Student: A methionine on the target, an HPt domain-containing protein, lies where two helices of an 89-residue minibinder meet its surface.

The target is: MSPTEDKTGADGSAEHNFGDAIDMNTFDQILEMDDPGNDDFSSSIVFGFFTQAQETFDNMDTALTQKDLKTLSELGHFLKGSSATLGLVKVRDGCEKIQRYGKNENLDGSSEPDSELCLKRITEALVTVKADYQDVEGKLKAYYAKDDEA

The starting binder is: MSDEEKREIIELVRKLKAKFFRLIENGGSFEEIRELFYETLEQAKKLKGISDRILRLLRLGLSIPVNLRNFKPLFIRFLERLIDRIEAQ

Structure prediction before any mutation:
């Protein structure tokens, strides 16, 4: 058996040092839509996401203060989708946790009727999601700064 | 792909762009926009000549208005660029 000689021959993911924070199969699809030498489209998507993510985190902080699990679940679902679109896999996974806990669920989907436990878990997950977000935000900002220096 | 297959894919994307634009102009709900995109993806899967690359790009583009709610104008731009890429093949 001869596996097709190599699915890594393109070297696309090796050109960007994002580690495991970004799924390059997803993010490269956004980069494909840029014209050669022009990153206006992809940077608009990415920097628009930064604005949306910060607004969403602010709204989550407010919803936590109000103990509003339903709003937290909706915000988690929203940011999960946004993160998935860009390939931000750690942020996406953390937002899924927030979405599930906001629905009074454990991570396996089973019911968790203790709403105070759900709020505590969201508080903890939000710390991790914000840290993962800040990491990937820094990497993407550096990426677009290097392209501008061309 | 053949020129006929290209035209079918491009026509589908142009119809999506036109319907999306009308929904924005008429204050269409998020749910209406989401349904339009799911229907469009299902139609695209049935087209002869549709490649996995084009399906991935269309799927990614169909996620933008659902997931990044303040980027509706960018979705129209995305569809225009997708048409350009298909034509350049």
């Amino acid at each position: 058996m001869s596996p097709t000689e190599d699915k890594t021959g393109a070297d696309g993911s090796a050109e960007h040092n994002f580690g495991d924070a970004i799924d390059m199969n997803t993010f490269d699809q956004i980069l494909e839509m840029d014209d050669p030498g022009n990153d206006d489209f992809s940077s608009s998507i990415v920097f628009g996401f930064f604005t949306q993510a910060q607004e969403t985190f602010d709204n989550m902080d407010t919803a936590l203060t109000q103990k509003d699990l339903k709003t937290l679940s909706e915000l988690g679902h929203f940011l999960k989708g946004s993160s998935a679109t860009l390939g931000l896999v750690k942020v996406r996974d953390g937002c899924e946790k927030i979405q599930r806990y906001g629905k009074n669920e454990n991570l396996d989907g089973s019911s968790e009727p203790d709403s105070e436990l759900c709020l505590k878990r969201i508080t903890e997950a939000l710390v991790t999601v914000k840290a993962d977000y800040q990491d990937v935000e820094g990497k993407l900002k550096a990426y677009y700064a290097k392209d501008d220096e061309a | 792909m053949s020129d006929e297959e290209k035209r079918e894919i491009i026509e589908l994307v142009r119809k999506l762009k036109a319907k999306f634009f009308r929904l924005i102009e008429n204050g269409g709900s998020f749910e209406e926009i989401r349904e339009l995109f799911y229907e469009t993806l299902e139609q695209a899967k049935k087209l002869k000549g549709i490649s996995d690359r084009i399906l991935r790009l269309l799927r990614l583009g169909l996620s933008i208005p659902v997931n990044l709610r303040n980027f509706k104008p960018l979705f129209i731009r995305f569809l225009e660029r997708l048409i350009d890429r298909i034509e350049a093949q």

What surrounds that methionine?

Tutor: Target Met33 touches Leu57 on binder helix 3 and Phe78, Arg81 and Arg85 on helix 4. The loop between those helices reaches target Ser82. All structures and binding effects here are computed, not measured. Each mutant is made from, and compared with, the incumbent, the best design so far.

Student: What does L57N do?

Tutor: Predicted affinity is about the same. The leucine rests against target Gln29 and Met33. The polar asparagine cannot be placed reliably, so what replaces that packing is unknown.

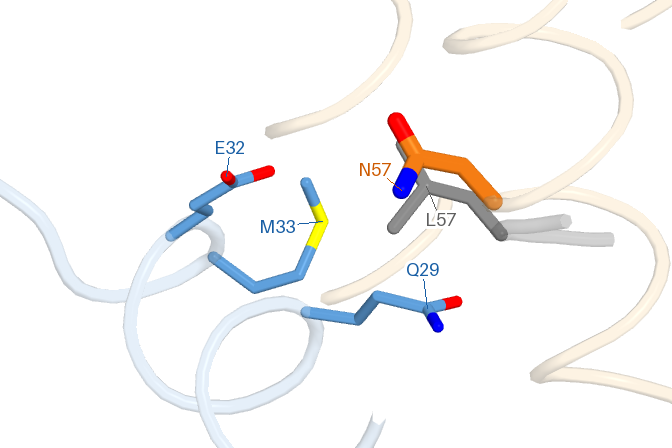
L57N near target Gln29, Glu32 and Met33, with the old side chain gray, the new one orange and target residues blue. The close-ups each come from a single predicted structure, whose polar contacts are dashed; the text follows the consensus of the predictions, so the two can differ.

Student: And R81N?

Tutor: It ranks level. Arginine lies against target Met33 and Phe41 and forms a salt bridge with Asp35. The shorter asparagine only grazes the first two, suggesting that the bridge is dispensable here.

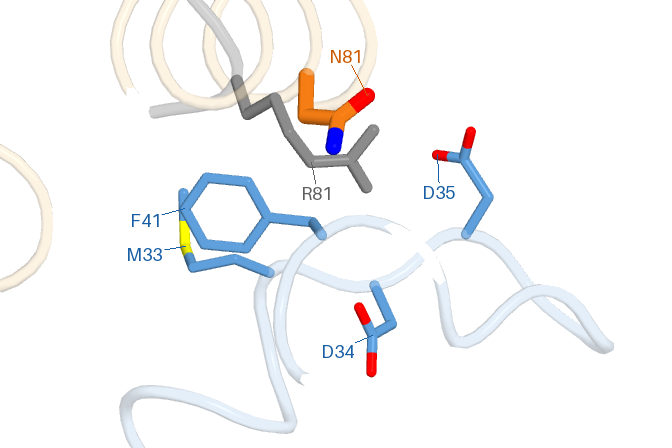
R81N with target Met33, Asp34, Asp35 and Phe41.

Student: What about reversing a charge with R56E?

Tutor: The prediction hardly moves. On helix 3, packing against target Gln29 becomes a hydrogen bond. Binder Asn67 and Leu68 also gain packing, with no evident benefit.

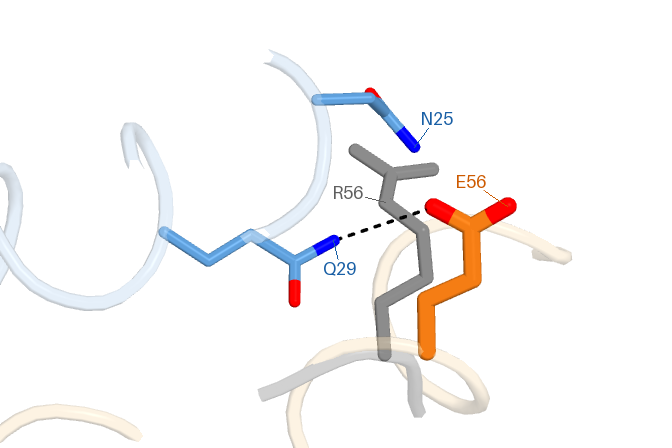
R56E with target Asn25 and Gln29.

Student: How does R53T+R77K+R81L fare?

Tutor: It ranks worse. The arginines provide salt bridges to target Glu32 and Asp35 and packing against Met33 and Phe41. Losing both bridges may matter, but the mutant's arrangement is uncertain and no substitution can be singled out.

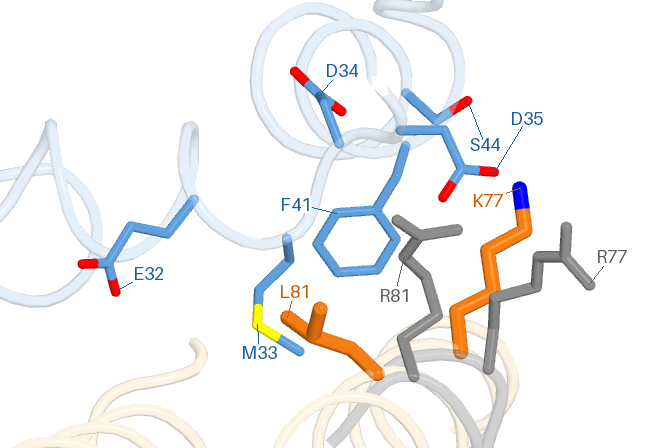
R81L and R77K laid onto the incumbent's pose, near target Met33, Asp35 and Phe41.

Student: And L60K+N70G+L74I?

Tutor: Predicted affinity is lower. Binder Leu60 nestles among target Gln29, Ile30 and Thr85, and Leu74 meets target Ile45, while loop residue Asn70 has no steady partner. Lysine's charge might suit that partly nonpolar spot poorly, though three changes and an unresolved pose leave this a guess.

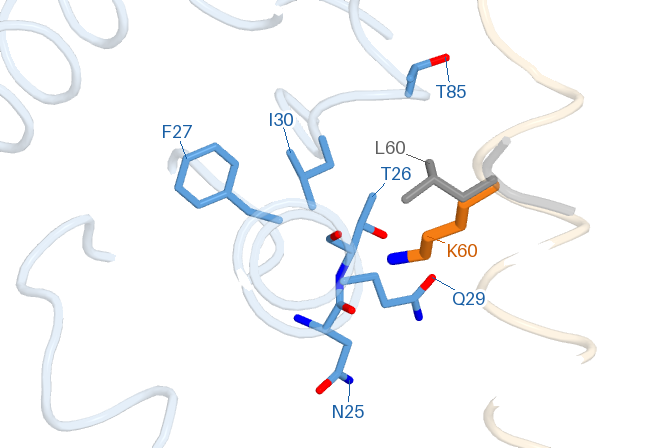
L60K laid onto the incumbent's pose, near target Gln29, Ile30 and Thr85.

Student: What happens with L74P?

Tutor: It comes out about even. Proline removes the helix 4 leucine that touches target Ile45, and it often strains helices. With no dependable pose, the tolerance is unexplained.

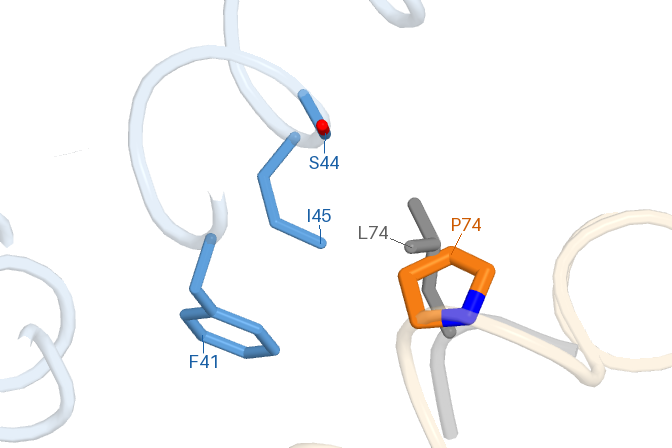
L74P laid onto the incumbent's pose, near target Phe41, Ser44 and Ile45.

Student: What about R81Q?

Tutor: It is computed to be neutral. Glutamine's contacts are uncertain, but like asparagine it lacks the charge for a salt bridge to target Asp35.

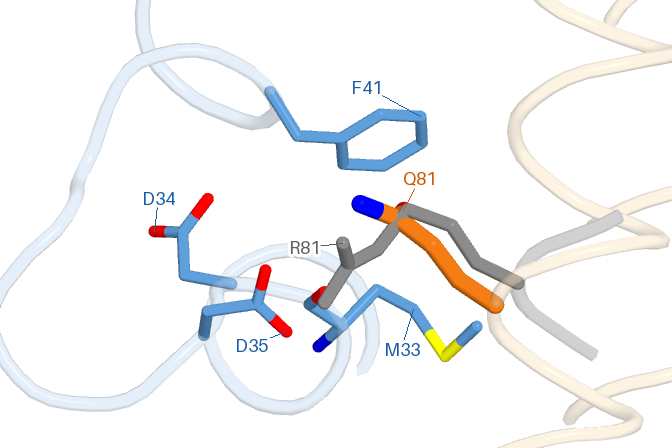
R81Q with target Met33, Asp34, Asp35 and Phe41.

Student: And R69W?

Tutor: It comes out behind in the prediction. This loop arginine only brushes target Gln52 and Phe78. A bulky indole may be hard to accommodate, though no reliable structure confirms that.

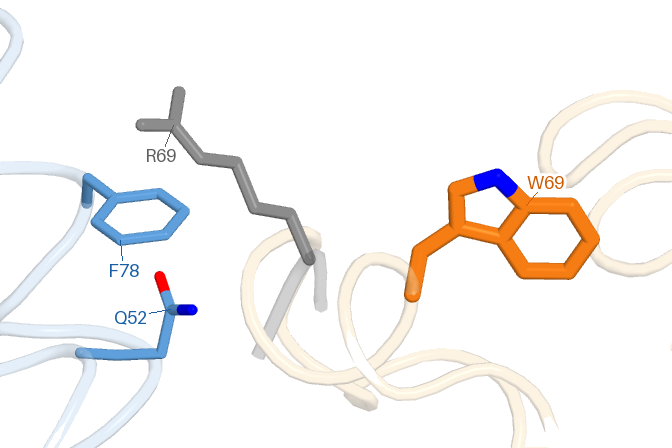
R69W with target Gln52 and Phe78.

Student: How does L57M compare?

Tutor: Its rank is essentially unchanged. Methionine keeps a nonpolar chain where leucine meets target Gln29 and Met33, but its placement is unclear, and it does no better than asparagine.

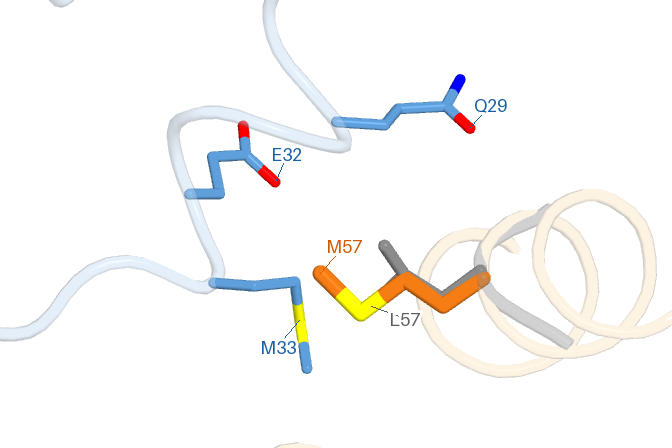
L57M with target Gln29, Glu32 and Met33.

Student: What does R69L give?

Tutor: Much the same predicted affinity. Leucine's position near target Gln52 and Phe78 is unsettled. Since it too removes the charge, tryptophan's penalty more plausibly reflects size or shape.

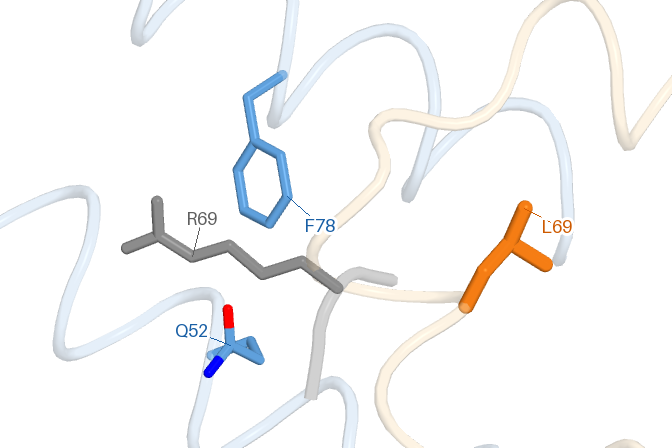
R69L laid onto the incumbent's pose, near target Gln52 and Phe78.

Student: And R81H?

Tutor: That is computed to be unfavorable, so the starting design remains the incumbent. Losing the bridge to target Asp35 is not enough to explain it, because asparagine and glutamine are tolerated. The ring may fit awkwardly beside target Met33 and Phe41, but its pose is doubtful.

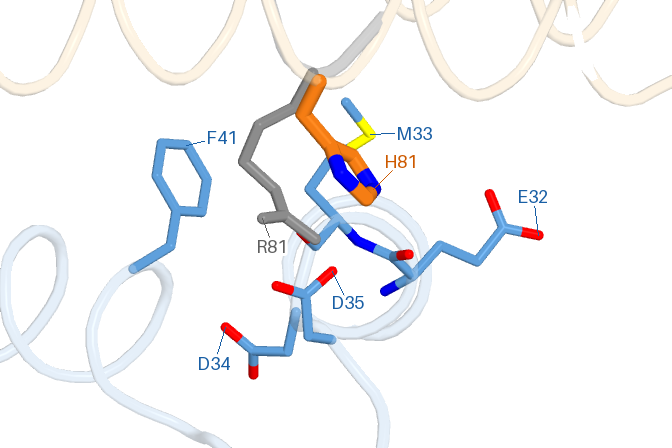
R81H laid onto the incumbent's pose, near target Met33, Asp35 and Phe41.

Student: What about F30R?

Tutor: It ranks better and becomes the incumbent. Neither side chain at this helix 2 position touches the target consistently. Binder Asn67 gains packing against target Ser82, but it does so with R56E too, so the contacts do not explain the gain.

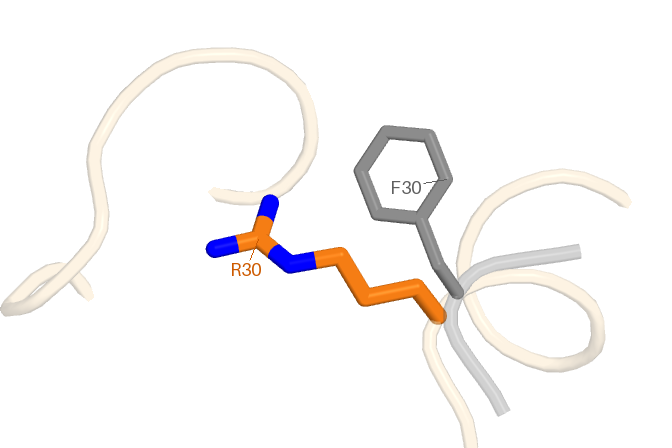
F30R, with no target residue close enough to draw.

Student: How does L68F fare?

Tutor: Predicted affinity is higher, and the substitution is kept. In the incumbent, this loop leucine merely skims target Ile45, Phe49, Gln52 and Ser82. Phenylalanine settles against Ile45, Phe49, Ser82 and Thr85. Its broad ring probably fills a largely nonpolar hollow that leucine leaves partly empty.

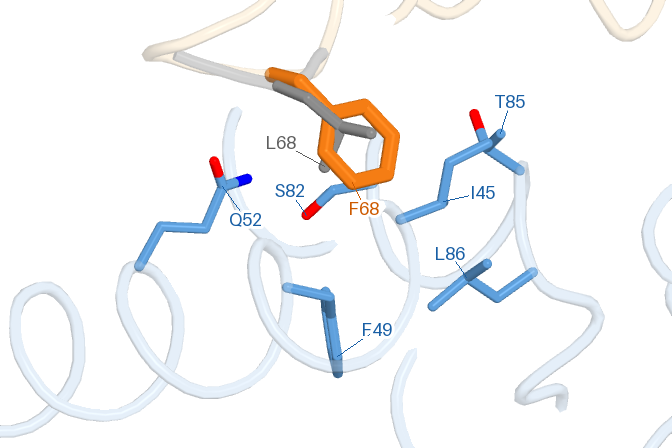
L68F with target Ile45, Phe49, Gln52, Ser82, Thr85 and Leu86.

Student: What does L57N do on this background?

Tutor: It ranks level again and is not kept. Leucine's packing against target Gln29 gives way to faint contact with Glu32 and Met33. Meanwhile target Thr85 trades binder Leu60 for Ser63, perhaps an even exchange.

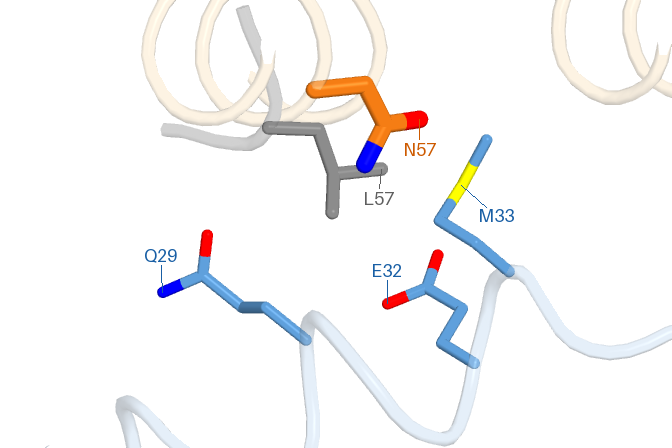
L57N with target Gln29, Glu32 and Met33.

Student: And R77E?

Tutor: It comes out ahead in the prediction and is carried forward. On helix 4, glutamate retains the packing against target Phe41 but loses arginine's hydrogen bond to Ser44. Binder Arg85 gains a hydrogen bond to the target's Met33 backbone. A negative charge one turn from binder Arg81 might steady this arginine-rich helix.

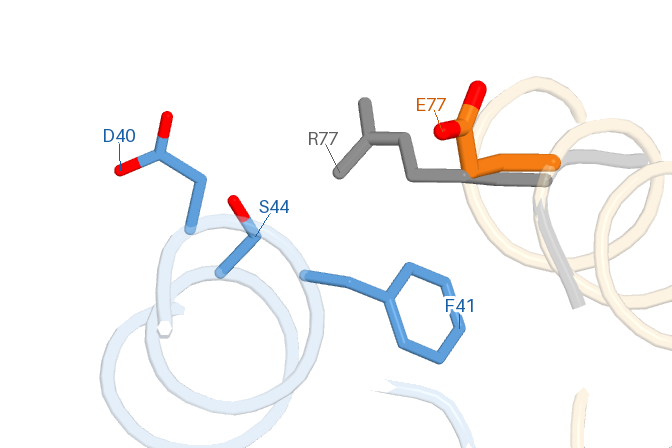
R77E with target Asp40, Phe41 and Ser44.

Student: What about R85K?

Tutor: Predicted affinity barely changes, so the incumbent stands. Arginine hydrogen-bonds to the target backbone from Glu32 to Asp34 and pairs with Asp35. Lysine keeps the Glu32 bond and lies against Glu32 and Met33, while binder Leu74 loses contact with target Ser44. Arginine's wider network apparently adds little.

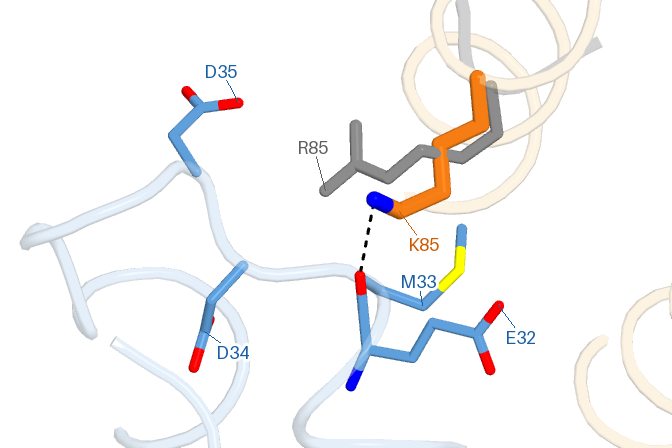
R85K with target Glu32, Met33, Asp34 and Asp35.

Student: How does R69E compare?

Tutor: It roughly ties and is not adopted. By now the arginine forms a salt bridge with target Glu55 and leans on target Phe78. Glutamate loses both and puts like charges close together, yet keeps a backbone hydrogen bond to target Gln52. Charge seems to matter little here.

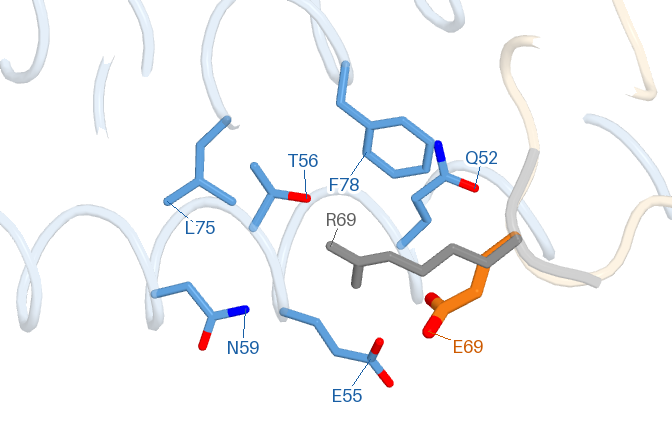
R69E near target Gln52, Glu55 and Phe78.

Student: And R56A+L57N+R85K?

Tutor: The combination is computed to be favorable and becomes the incumbent. Ala56, like the arginine before it, hardly reaches target Gln29. Where Leu57 only packs, Asn57 hydrogen-bonds to Gln29 through both backbone and side chain, still touching target Met33. Lys85 exchanges arginine's network for a salt bridge to target Glu32. Binder Arg53 also gains packing against Gln29, and Leu74 leaves target Ser44.

Trimming position 56 might let the two amides pair. However, L57N and R85K are neutral singly and R56A never appears alone, so the credit belongs to the set.

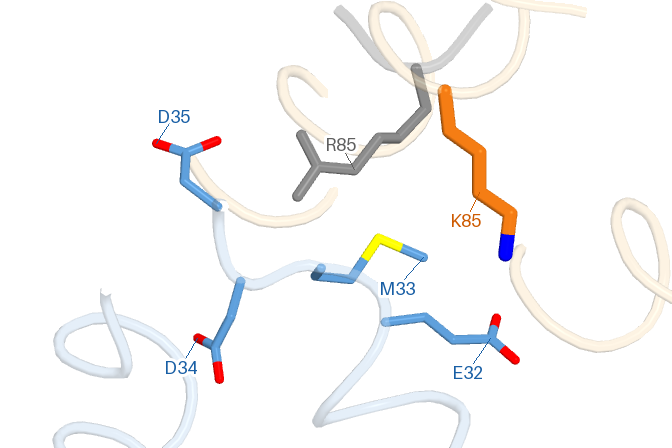
R85K with target Glu32, Met33, Asp34 and Asp35.

Student: What does L12F+T40A+F71G do?

Tutor: It ranks far worse. These positions, on helices 1, 2 and 4, have no lasting target contact before or after, yet the binder shifts. It loses the hydrogen bonds from Asn57 to target Gln29 and from Asn67 to target Gln52. Binder Arg30, Arg34 and Pro65 instead meet target Gln52, Phe78 and Gly48, respectively. Altered internal packing or a flexible glycine could be responsible, but the effects cannot be separated.

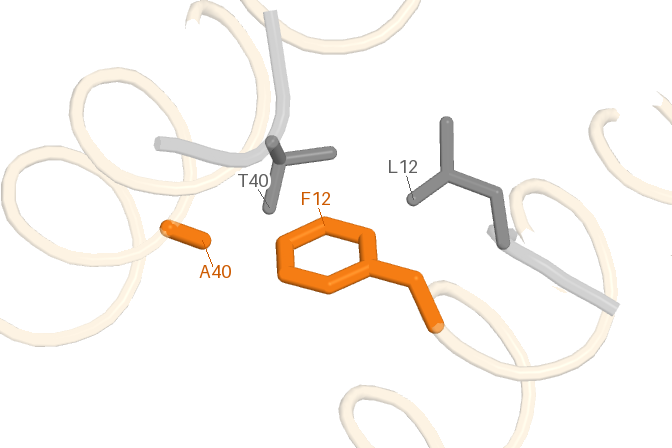
L12F and T40A, with no target residue close enough to draw.

Student: Which design is best overall?

Tutor: The one carrying F30R+R56A+L57N+L68F+R77E+R85K. It ranks far better than the start, and its interface is predicted with confidence.

Its sequence is: MSDEEKREIIELVRKLKAKFFRLIENGGSREEIRELFYETLEQAKKLKGISDRILANLRLGLSIPVNFRNFKPLFIEFLERLIDKIEAQ

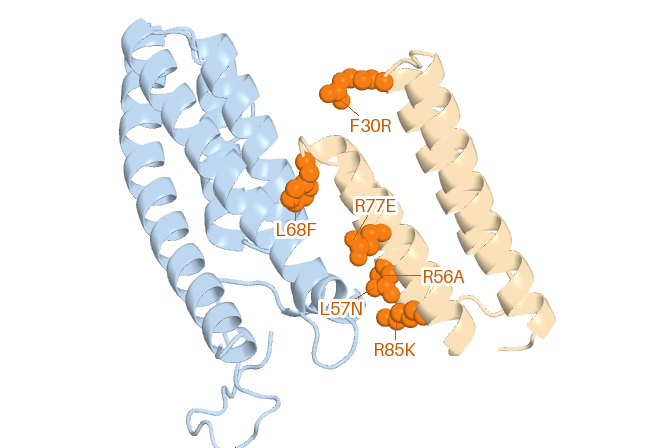
The final complex, with the target pale blue, the binder pale orange and side chains that differ from the start as orange spheres.

Student: So what does this target want from a binder?

Tutor: The predictions favor a nonpolar center with polar edges. An aromatic ring at binder position 68 suits target Ile45 and Phe49. Binder Leu60, Leu74 and Phe78 cover target Ile30, Ile45, Met33 and Phe41, although Leu74 tolerates proline. Around them, binder Ser63 and Asn67 hydrogen-bond to target Thr85, and Arg53 and Lys85 offer positive charge to target Glu32.

They also favor an amide at binder position 57 facing target Gln29, when accompanied by Ala56 and Lys85, along with glutamate at 77 and, away from the interface, arginine at 30. The salt bridges from positions 69 and 81 appear optional, but tryptophan at 69 and histidine at 81 are disfavored. So are the combinations that strip arginines 53, 77 and 81, alter 60, 70 and 74, or, most severely, change 12, 40 and 71, which may support the interface without touching the target.